The target is bacterial dihydrofolate reductase: MKKITLVVAMSDNGMIGQDNRLLWHLPNDLKHFKALTINKPVIMGRKTYESIGKPLPNRQNIILTKARYLQVPGCEVVHSVNEALDVSQEAPEVMVIGGGEIYRLFMPLITTMHITYVHTQISGDVSFPEFDKSKWQEVVRENYQKDEKHLYNYSFVTYTRR

The starting nanobody, numbered sequentially along its chain, is: QVQLVESGGGLVQPGGSLRLSCAASGFTFRFYFMNWYRQVPGQGLEWVTSINTIGNTEYADSVKGRFTVSRDNPKSTVSLQMNSLKPEDTGVYYCMAVSSYRGAYEHWGQGTQVTVSS

Modelled complex:
């Protein structure tokens, strides 16, 4: 059975950016993200792809969009959740990496969430969908302090669906 | 081809001012955080300031109140106004662009020399 895992970074007030762009830079979060996603399919919206800038190496890049004629070299462009799962059907796990609409579409199917909490409050207009924490078990939490390369305290947290 | 080209460095007396500029090409500038770093000879790179995609800024404590970063997205430029310069501000100043999605890609300029000396 295919495992569908969500990966997101957000502020303490649930903000994931403006137009699906993150508002901070945390090098250790990038390393964590790579460790979670390498050699697995990644599913993202068009604006998330634009925020990355080019295909992520060593991962099947899947862009889920309403744009019917879009072609992106190095990526597979799909138009529904089922199509995204079809083109990645050989993989035992797929990673949903954003943005907010993509998270909403996949949330009913997600069994694991990897959340990076960036410990700050920010103004933004794209929030992570609300989820009922009583239906999720926190199974990992790693807390880190800010330093010369990290302007904020941050935590890597993993939830599994109860 | 991605390029970041810094300009505006030079020799200045303590208490003086300089304005650095960084011209960007080869990527979608508005989707990138822009940064200034500096290297003091014999030391590692020091983060100086950042400006995100919507104009929010952060500064190292050592430059706060003296330096101002700004960006012009239509012109694909970032600028650093440096006032009340001190000898310890001497170094090579680098413009750096990082993808707004978790910093997936970084691009560095070649640097411009700033020397603060009497």
């Amino acid at each position: 059975m295919k495992k569908i895992t969500l990966v997101v970074a957000m502020s303490d007030n649930g903000m994931i950016g403006q137009d699906n762009r993150l508002l901070w830079h945390l090098p250790n979060d990038l390393k964590h993200f790579k460790a979670l996603t390498i050699n697995k399919p990644v599913i993202m919206g068009r604006k998330t792809y634009e925020s990355i800038g080019k295909p992520l190496p060593n991962r099947q890049n899947i862009i889920l969009t309403k744009a019917r004629y879009l072609q992106v070299p190095g990526c597979e462009v799909v138009h529904s959740v089922n199509e995204a799962l079809d083109v990645s059907q050989e993989a035992p796990e797929v990673m949903v990496i954003g943005g907010g609409e993509i998270y909403r579409l996949f949330m009913p199917l997600i069994t694991t969430m990897h959340i990076t909490y960036v410990h700050t409050q920010i103004s933004g207009d794209v929030s992570f969908p609300e989820f009922d924490k009583s239906k999720w078990q926190e199974v990992v939490r790693e807390n880190y302090q800010k330093d010369e390369k990290h302007l904020y305290n941050y935590s890597f947290v993993t939830y599994t669906r109860r | 081809q991605v390029q970041l080209v810094e300009s505006g460095g030079g020799l200045v007396q303590p208490g003086g001012s300089l304005r650095l500029s960084c011209a960007a090409s080869g990527f979608t500038f508005r989707f990138y955080f822009m940064n200034w770093y500096r290297q003091v000879p014999g030391q590692g790179l020091e983060w100086v300031t950042s400006i995100n995609t919507i104009g929010n800024t952060e500064y190292a404590d050592s430059v706060k109140g003296r330096f101002t970063v700004s960006r012009d997205n239509p012109k694909s430029t970032v600028s650093l106004q440096m006032n009340s310069l001190k000898p310890e501000d001497t170094g090579v100043y680098y413009c750096m662009a990082v993808s707004s999605y978790r910093g997936a890609y970084e691009h560095w300029g070649q640097g411009t020399q700033v020397t603060v000396s009497s």

All structures and outcomes here are computed, and none has been checked by experiment.

## Round 1

The binder changes Asn52→Ile/Ser100→Thr rank far lower than the starting design. Originally, Asn52 in CDR2 only grazes target Leu23, and Ser100 in CDR3 brushes target Arg21, Leu22 and Ser51. The variant has no reliably predicted placement. Both new side chains branch close to the backbone and may crowd their surroundings, but such faint contacts explain little.

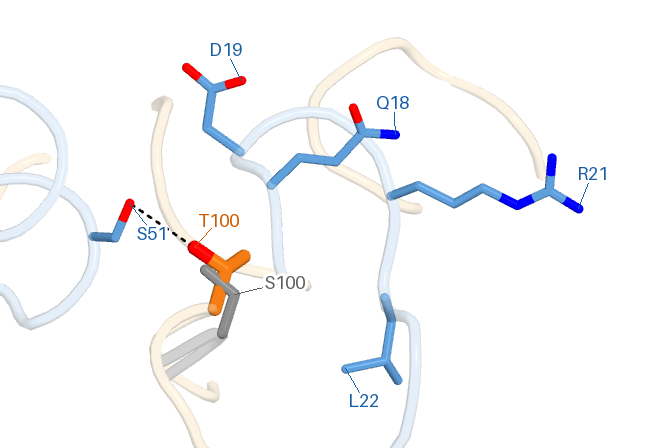
Binder Ser100→Thr near target Arg21, Leu22 and Ser51, with the old side chain gray, the new one orange and target residues blue. Dashes in these pictures mark polar contacts in a single prediction; the text counts only contacts that most of the models share.

## Round 2

Arg30→Tyr/Tyr105→Ser also ranks far lower, with no dependable binding geometry. Binder Arg30 in CDR1 has no consistent partner, whereas Tyr105 in CDR3 lies against target Ile52 and Lys54 and hydrogen-bonds to the Pro55 backbone. Serine keeps a hydroxyl but has neither the ring's reach nor its surface, making it the likelier culprit.

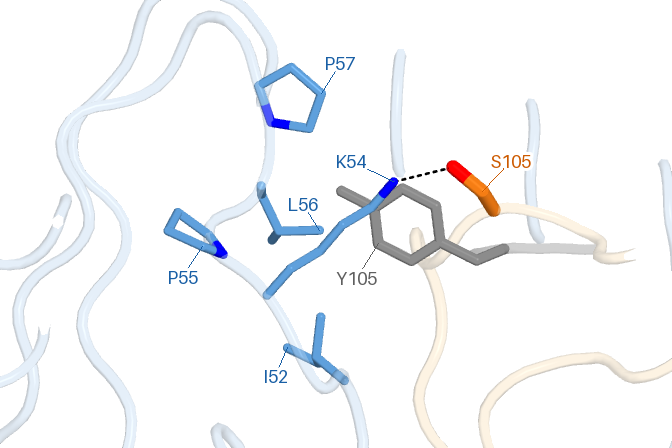
Binder Tyr105→Ser beside target Ile52, Lys54 and Pro55.

## Round 3

Phe31→Leu/Tyr105→Asn falls far below the current lead, still the starting design, and cannot be placed with confidence. Binder Phe31 in CDR1 normally rests on target Glu50 and Ser51, near the end of a helix. Leucine offers less flat surface there, while asparagine puts a short polar group at binder position 105. Either lost ring could matter.

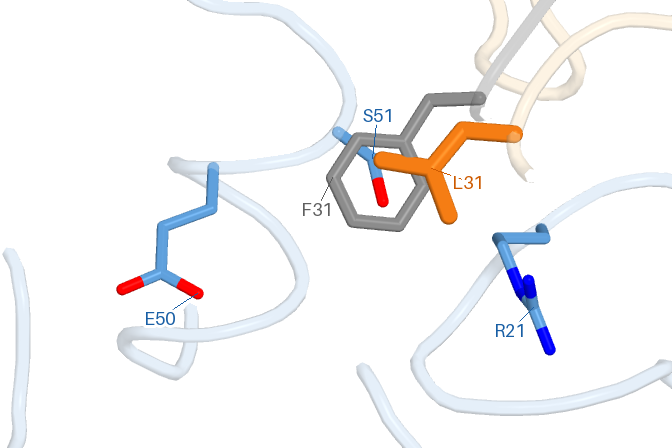
Binder Phe31→Leu near target Arg21, Glu50 and Ser51.

## Round 4

With Ser99→Glu/Tyr101→Val, the design ranks far lower. In CDR3, Ser99 touches target Ile52, and Tyr101 nestles among target Phe33, Thr48, Ser51, Ile52 and Ile97. Tyr101 also hydrogen-bonds to the Ile97 backbone and, through its own backbone, to that of Ser51. The variant finds no convincing position. Valine probably underfills this pocket, and glutamate brings charge beside a nonpolar side chain.

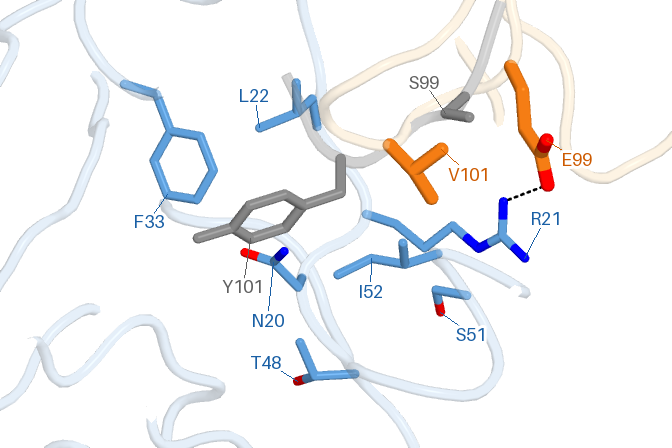
Binder Ser99→Glu/Tyr101→Val with target Phe33, Thr48, Ser51 and Ile52.

## Round 5

Tyr101→Ile/Arg102→Phe ranks far lower, leaving the complex uncertain. Binder Arg102 in CDR3 forms a salt bridge with target Asp29 and leans on target Phe33, both in a helix. Phenylalanine cannot pair with the acid, and isoleucine lacks the length and hydroxyl of Tyr101. Hydrophobic side chains alone seem insufficient here.

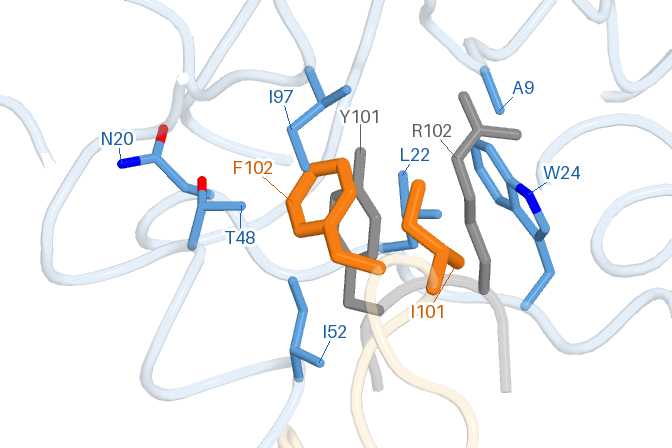
Binder Tyr101→Ile/Arg102→Phe, overlaid on the earlier design's pose, near target Ala9, Thr48, Ile52 and Ile97.

## Round 6

Phe33→Ile/Glu58→Tyr ranks higher and becomes the current lead. Binder Phe33 in CDR1 had covered target Leu23, Trp24 and His25, yet isoleucine holds no lasting contact. In CDR2, position 58 trades a faint touch on target Leu151 for one on Arg21. These contacts do not explain the gain. A smaller residue at 33 may let the binder settle differently, but the pair is not tested separately.

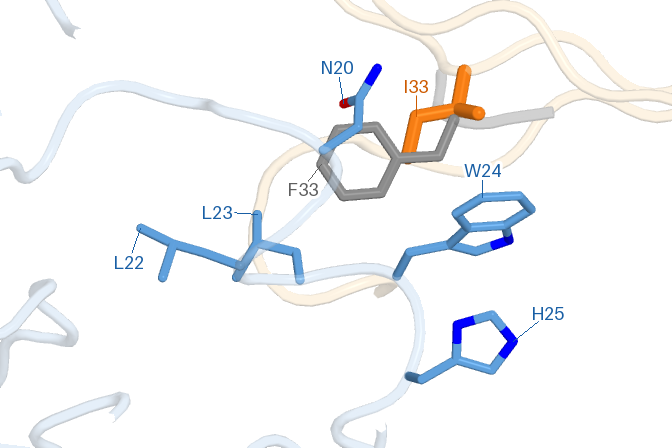
Binder Phe33→Ile beside target Leu23, Trp24 and His25.

## Round 7

Val98→Lys/Tyr105→Thr ranks far lower than the new lead, and no trustworthy arrangement emerges. Binder Val98 in CDR3 has no regular target partner in this lead, though lysine could disturb the loop. Threonine is another small polar replacement for Tyr105 and probably cannot cover target Ile52 and Lys54 as the ring does.

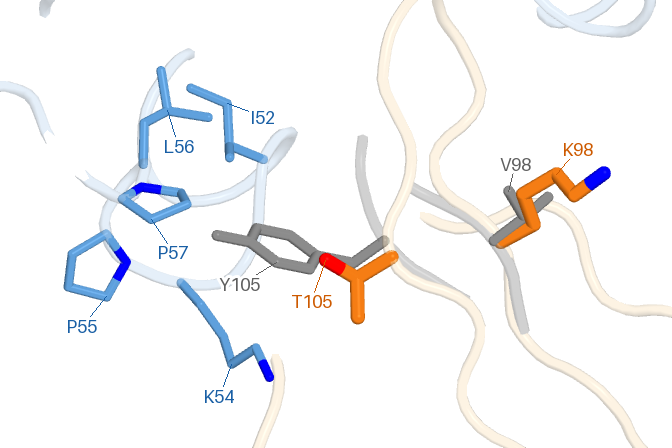
Binder Val98→Lys/Tyr105→Thr, overlaid on the earlier design's pose, near target Ile52, Lys54 and Pro55.

## Round 8

Tyr58→Asn/Arg102→Gly drops far down the ranking, with its placement unresolved. Binder Tyr58 only skims target Arg21, so asparagine has little direct contact to lose. Glycine at 102 removes the side chain that pairs with target Asp29 and touches target Phe33, and it makes the loop more flexible. That looks like the costlier change.

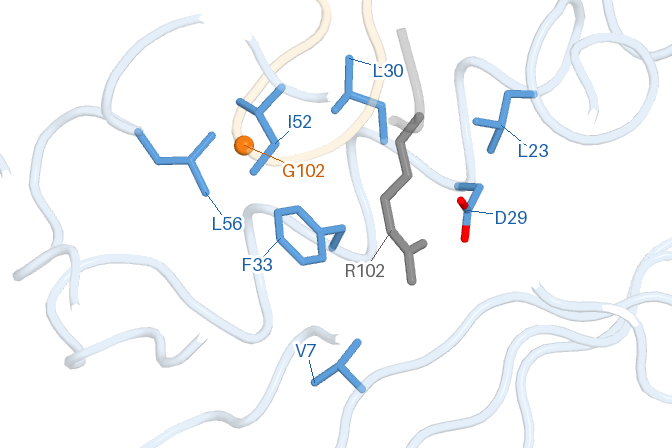
Binder Arg102→Gly, overlaid on the earlier design's pose, near target Asp29, Leu30 and Phe33.

## Round 9

Phe31→Gln/Ser99→His ranks far lower and yields no credible complex. In the current lead, binder Ser99 both touches target Ile52 and hydrogen-bonds to its backbone, a close approach for which histidine may be too bulky. Glutamine also replaces the binder ring over target Glu50 and Ser51 with a flexible polar chain.

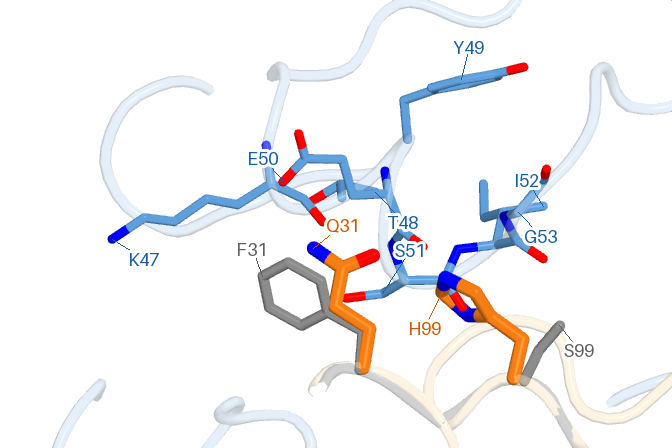
Binder Phe31→Gln/Ser99→His, overlaid on the earlier design's pose, near target Glu50, Ser51 and Ile52.

## Round 10

For Arg102→Lys/Ala104→Trp, the ranking is far lower and the binder's position is uncertain. Lysine preserves the positive charge but lacks arginine's flat, multi-donor tip for engaging target Asp29. Binder Ala104 in CDR3 only just reaches target Leu30 and Ile52, and tryptophan may overfill that gap. The result therefore cannot show whether lysine alone would be tolerated.

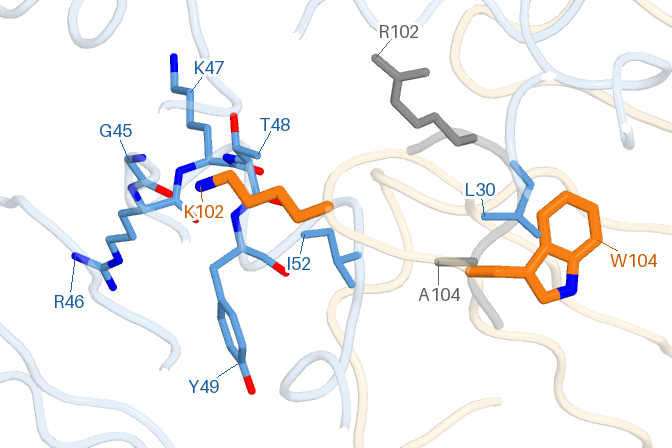
Binder Arg102→Lys/Ala104→Trp, overlaid on the earlier design's pose, near target Leu30, Thr48 and Ile52.

## Round 11

Ser99→Gly/Tyr101→Phe ranks lower. Glycine gives up binder position 99's hold on target Ile52. Phe101 stays against target Thr48, Ile52 and Ile97 but loses target Phe33 and both hydrogen bonds.

The binder also moves: its Phe31, Ile33 and Trp47 pick up target Arg21, Trp24 and Leu151, respectively. Meanwhile, binder Tyr32 lets go of target Ile52 and Gly53, and binder Tyr105 leaves Ile52. The new contacts apparently do not make up for a looser grip around Ile52.

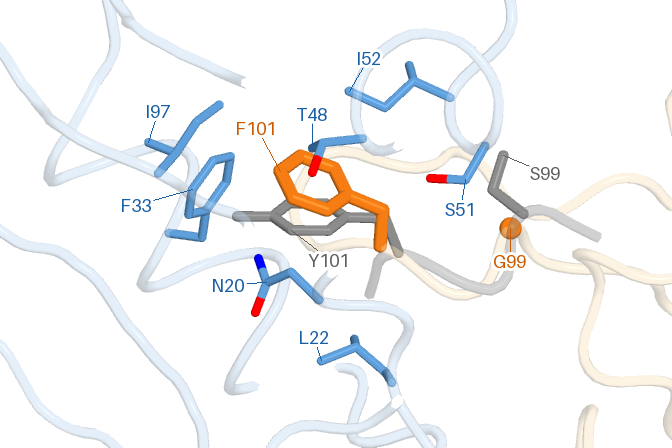
Binder Ser99→Gly/Tyr101→Phe with target Phe33, Thr48, Ile52 and Ile97.

## Round 12

Tyr32→Gln/Ser100→Tyr ranks far lower, without a well-defined complex. In the current lead, binder Tyr32 in CDR1 hydrogen-bonds to the target Ile52 backbone and lies over Gly53, while binder Ser100 shares a backbone hydrogen bond with target Ser51. Backbone bonds need not depend on side-chain identity, but a bulky tyrosine could prevent the close approach they require. Losing the ring at 32 may add to the cost.

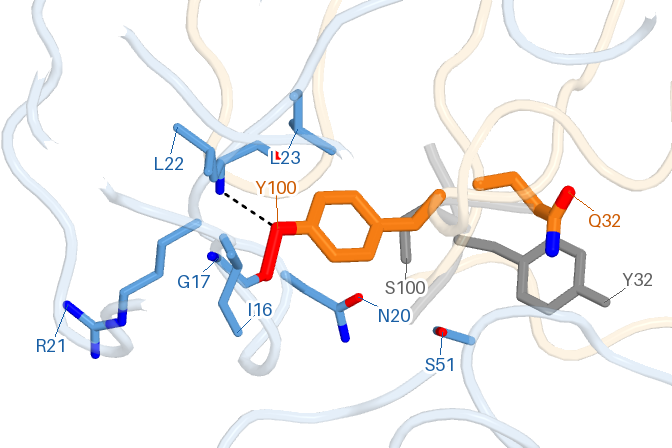
Binder Tyr32→Gln/Ser100→Tyr near target Asn20, Arg21, Leu22 and Ser51.

## Round 13

Ser100→Asp/Tyr101→Arg lands far lower, and the prediction settles on no reliable fit. Both binder positions normally form backbone hydrogen bonds with target Ser51. Arginine is long enough to reach into the space Tyr101 occupies, but burying its charge among target Phe33, Ile52 and Ile97 is probably unfavorable. Aspartate adds another charge next door.

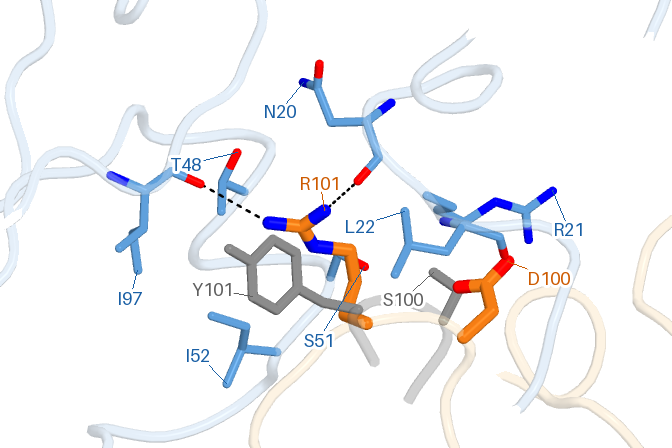
Binder Ser100→Asp/Tyr101→Arg with target Thr48, Ser51, Ile52 and Ile97.

## Round 14

Tyr58→Phe/Gly103→Asn ranks lower. Binder position 58 remains peripheral, brushing target Tyr152 instead of Arg21. In CDR3, Gly103 had only grazed target Leu30, whereas asparagine hydrogen-bonds to the target Trp24 backbone and meets His25. Binder Tyr32, however, loses target Gly53. Adding a hydrogen bond does not guarantee improvement, perhaps because glycine allows a loop shape that suits the rest of the interface.

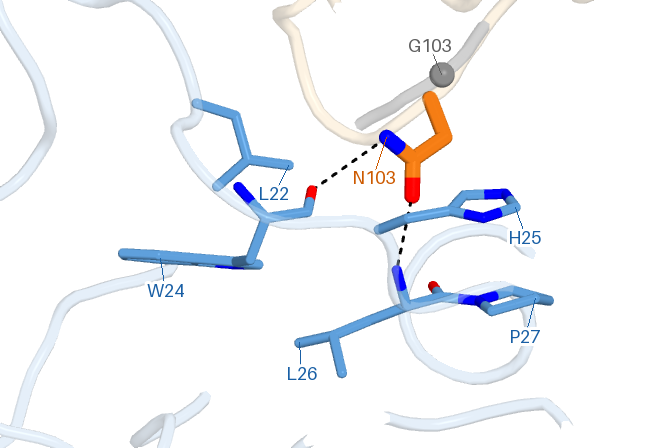
Binder Gly103→Asn beside target Leu22, Trp24 and His25.

## Round 15

The pair Ser100→Asp/Tyr101→Phe ranks lower. Binder Phe101 keeps target Phe33, Thr48, Ile52 and Ile97, but its hydrogen bonds disappear. Asp100 loses the backbone bond to target Ser51 and makes only glancing contacts. Binder Val98 gains target His25, while Tyr32 loses target Gly53 and Ser99 loses its bond to target Ile52.

Round 13 shares Asp100 and does much worse, so phenylalanine suits position 101 better than arginine in this setting. Tyrosine's hydroxyl may help further by anchoring the ring to the target backbone.

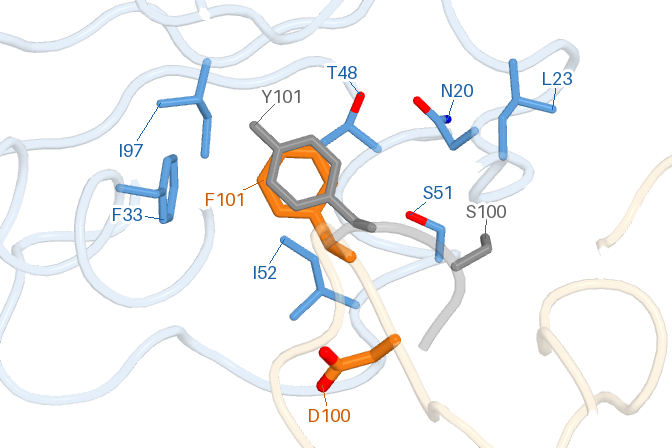
Binder Ser100→Asp/Tyr101→Phe with target Phe33, Thr48, Ile52 and Ile97.

## Round 16

Ala104→Val/Tyr105→Phe ranks higher and takes over as the current lead. Binder Val104 sits against target Leu30, Phe33 and Ile52, filling space that alanine hardly reached. Phe105 gives up the hydrogen bond to target Pro55 but keeps Ile52 and Lys54 and adds Leu56 and Pro57. Better nonpolar packing plausibly explains the pair's gain, and it suggests that the ring at 105 matters more than the hydroxyl.

Elsewhere, binder Phe31 gains target Gly53, Ile33 gains target Arg21, and Thr53 hydrogen-bonds to target Asn20. Binder Tyr32 loses its bond to the target Ile52 backbone.

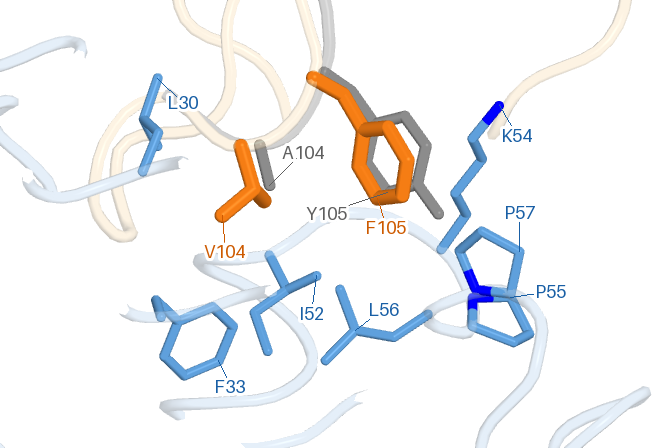
Binder Ala104→Val/Tyr105→Phe among target Leu30, Phe33, Ile52, Lys54, Leu56 and Pro57.

## Round 17

Tyr32→Gln/Gly103→Gln ranks lower than the updated lead. Binder Gln32 exchanges the contact with target Gly53 for a hydrogen bond to the Glu50 backbone. Gln103 reaches target Leu22 and hydrogen-bonds to His25 and the Trp24 backbone, and binder Thr28 gains bonds to target Glu50 and Gly53.

In return, binder Phe31 loses target Gly53, and binder Ile33 and Ser100 lose target Arg21. The new polar contacts may not repay the cost of shedding water and disrupting existing packing.

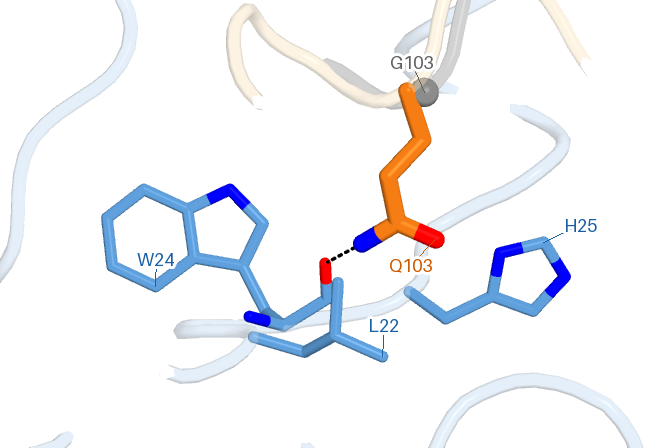
Binder Gly103→Gln beside target Leu22, Trp24 and His25.

## Round 18

Tyr32→Phe/Glu106→Leu ranks higher and becomes the current lead. Binder Phe32 keeps the ring over target Gly53, dropping a hydroxyl that no longer bonds to the target. Leu106 in CDR3, like the glutamate before it, only skims target His25. The visible gain is a hydrogen bond from binder His107 to target Lys54. A subtle loop adjustment may be responsible, but neither change can be credited alone.

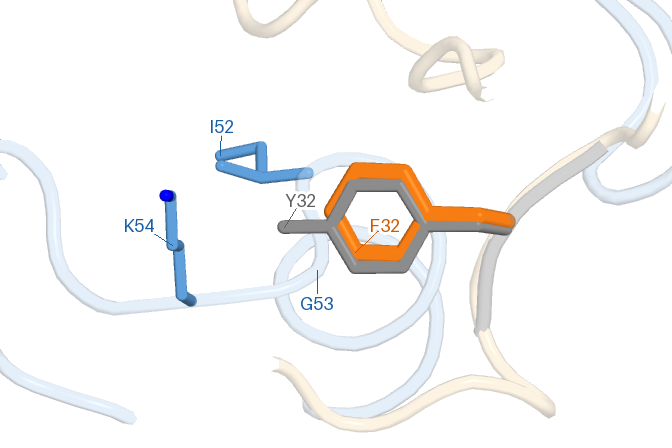
Binder Tyr32→Phe beside target Ile52, Gly53 and Lys54.

## What the predictions favor

The best design overall is the lead from round 18, which ranks far higher than the start and has a confidently predicted interface. It carries Tyr32→Phe/Phe33→Ile/Glu58→Tyr/Ala104→Val/Tyr105→Phe/Glu106→Leu.

Its sequence is: QVQLVESGGGLVQPGGSLRLSCAASGFTFRFFIMNWYRQVPGQGLEWVTSINTIGNTYYADSVKGRFTVSRDNPKSTVSLQMNSLKPEDTGVYYCMAVSSYRGVFLHWGQGTQVTVSS

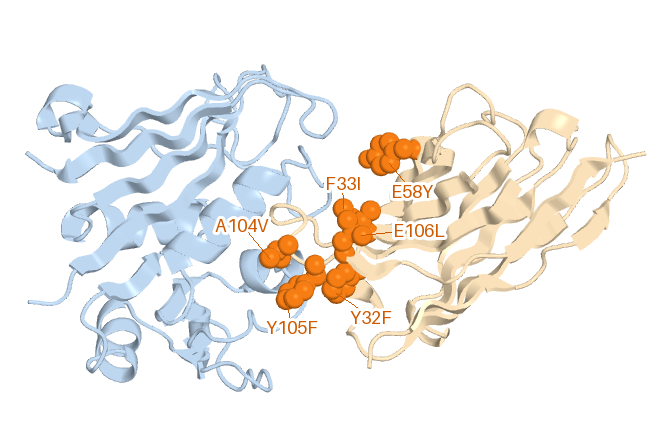
The whole final complex, with the target pale blue, the binder pale orange and side chains that differ from the start as orange spheres.

The predictions favor a binder whose CDR3 surrounds target Ile52. At its center, Tyr101 fills the pocket by target Phe33, Thr48 and Ile97 and bonds to the target backbone, while Arg102 pairs with target Asp29. Serines at binder positions 99 and 100 allow close hydrogen bonding to target Ile52 and Ser51. A modest hydrophobic side chain at 104 and a phenylalanine at 105 cover target Ile52 and Leu56, with the ring extending to Lys54 and Pro57.

Around this core, the favored binder keeps aromatic rings at 31 and 32 over target Gly53. Its Ile33, Asn52, Tyr58 and Val98 meet the target loop from Asn20 to Leu22, and His107 bonds to target Lys54.

Because the changes come in pairs, the cautions for individual positions are inferences. The predictions argue against replacing binder Tyr101 or Arg102, adding bulk or charge at 99 and 100, placing tryptophan at 104, or putting small polar residues at 105. They also favor keeping Gly103 over gaining extra hydrogen bonds with a polar side chain there.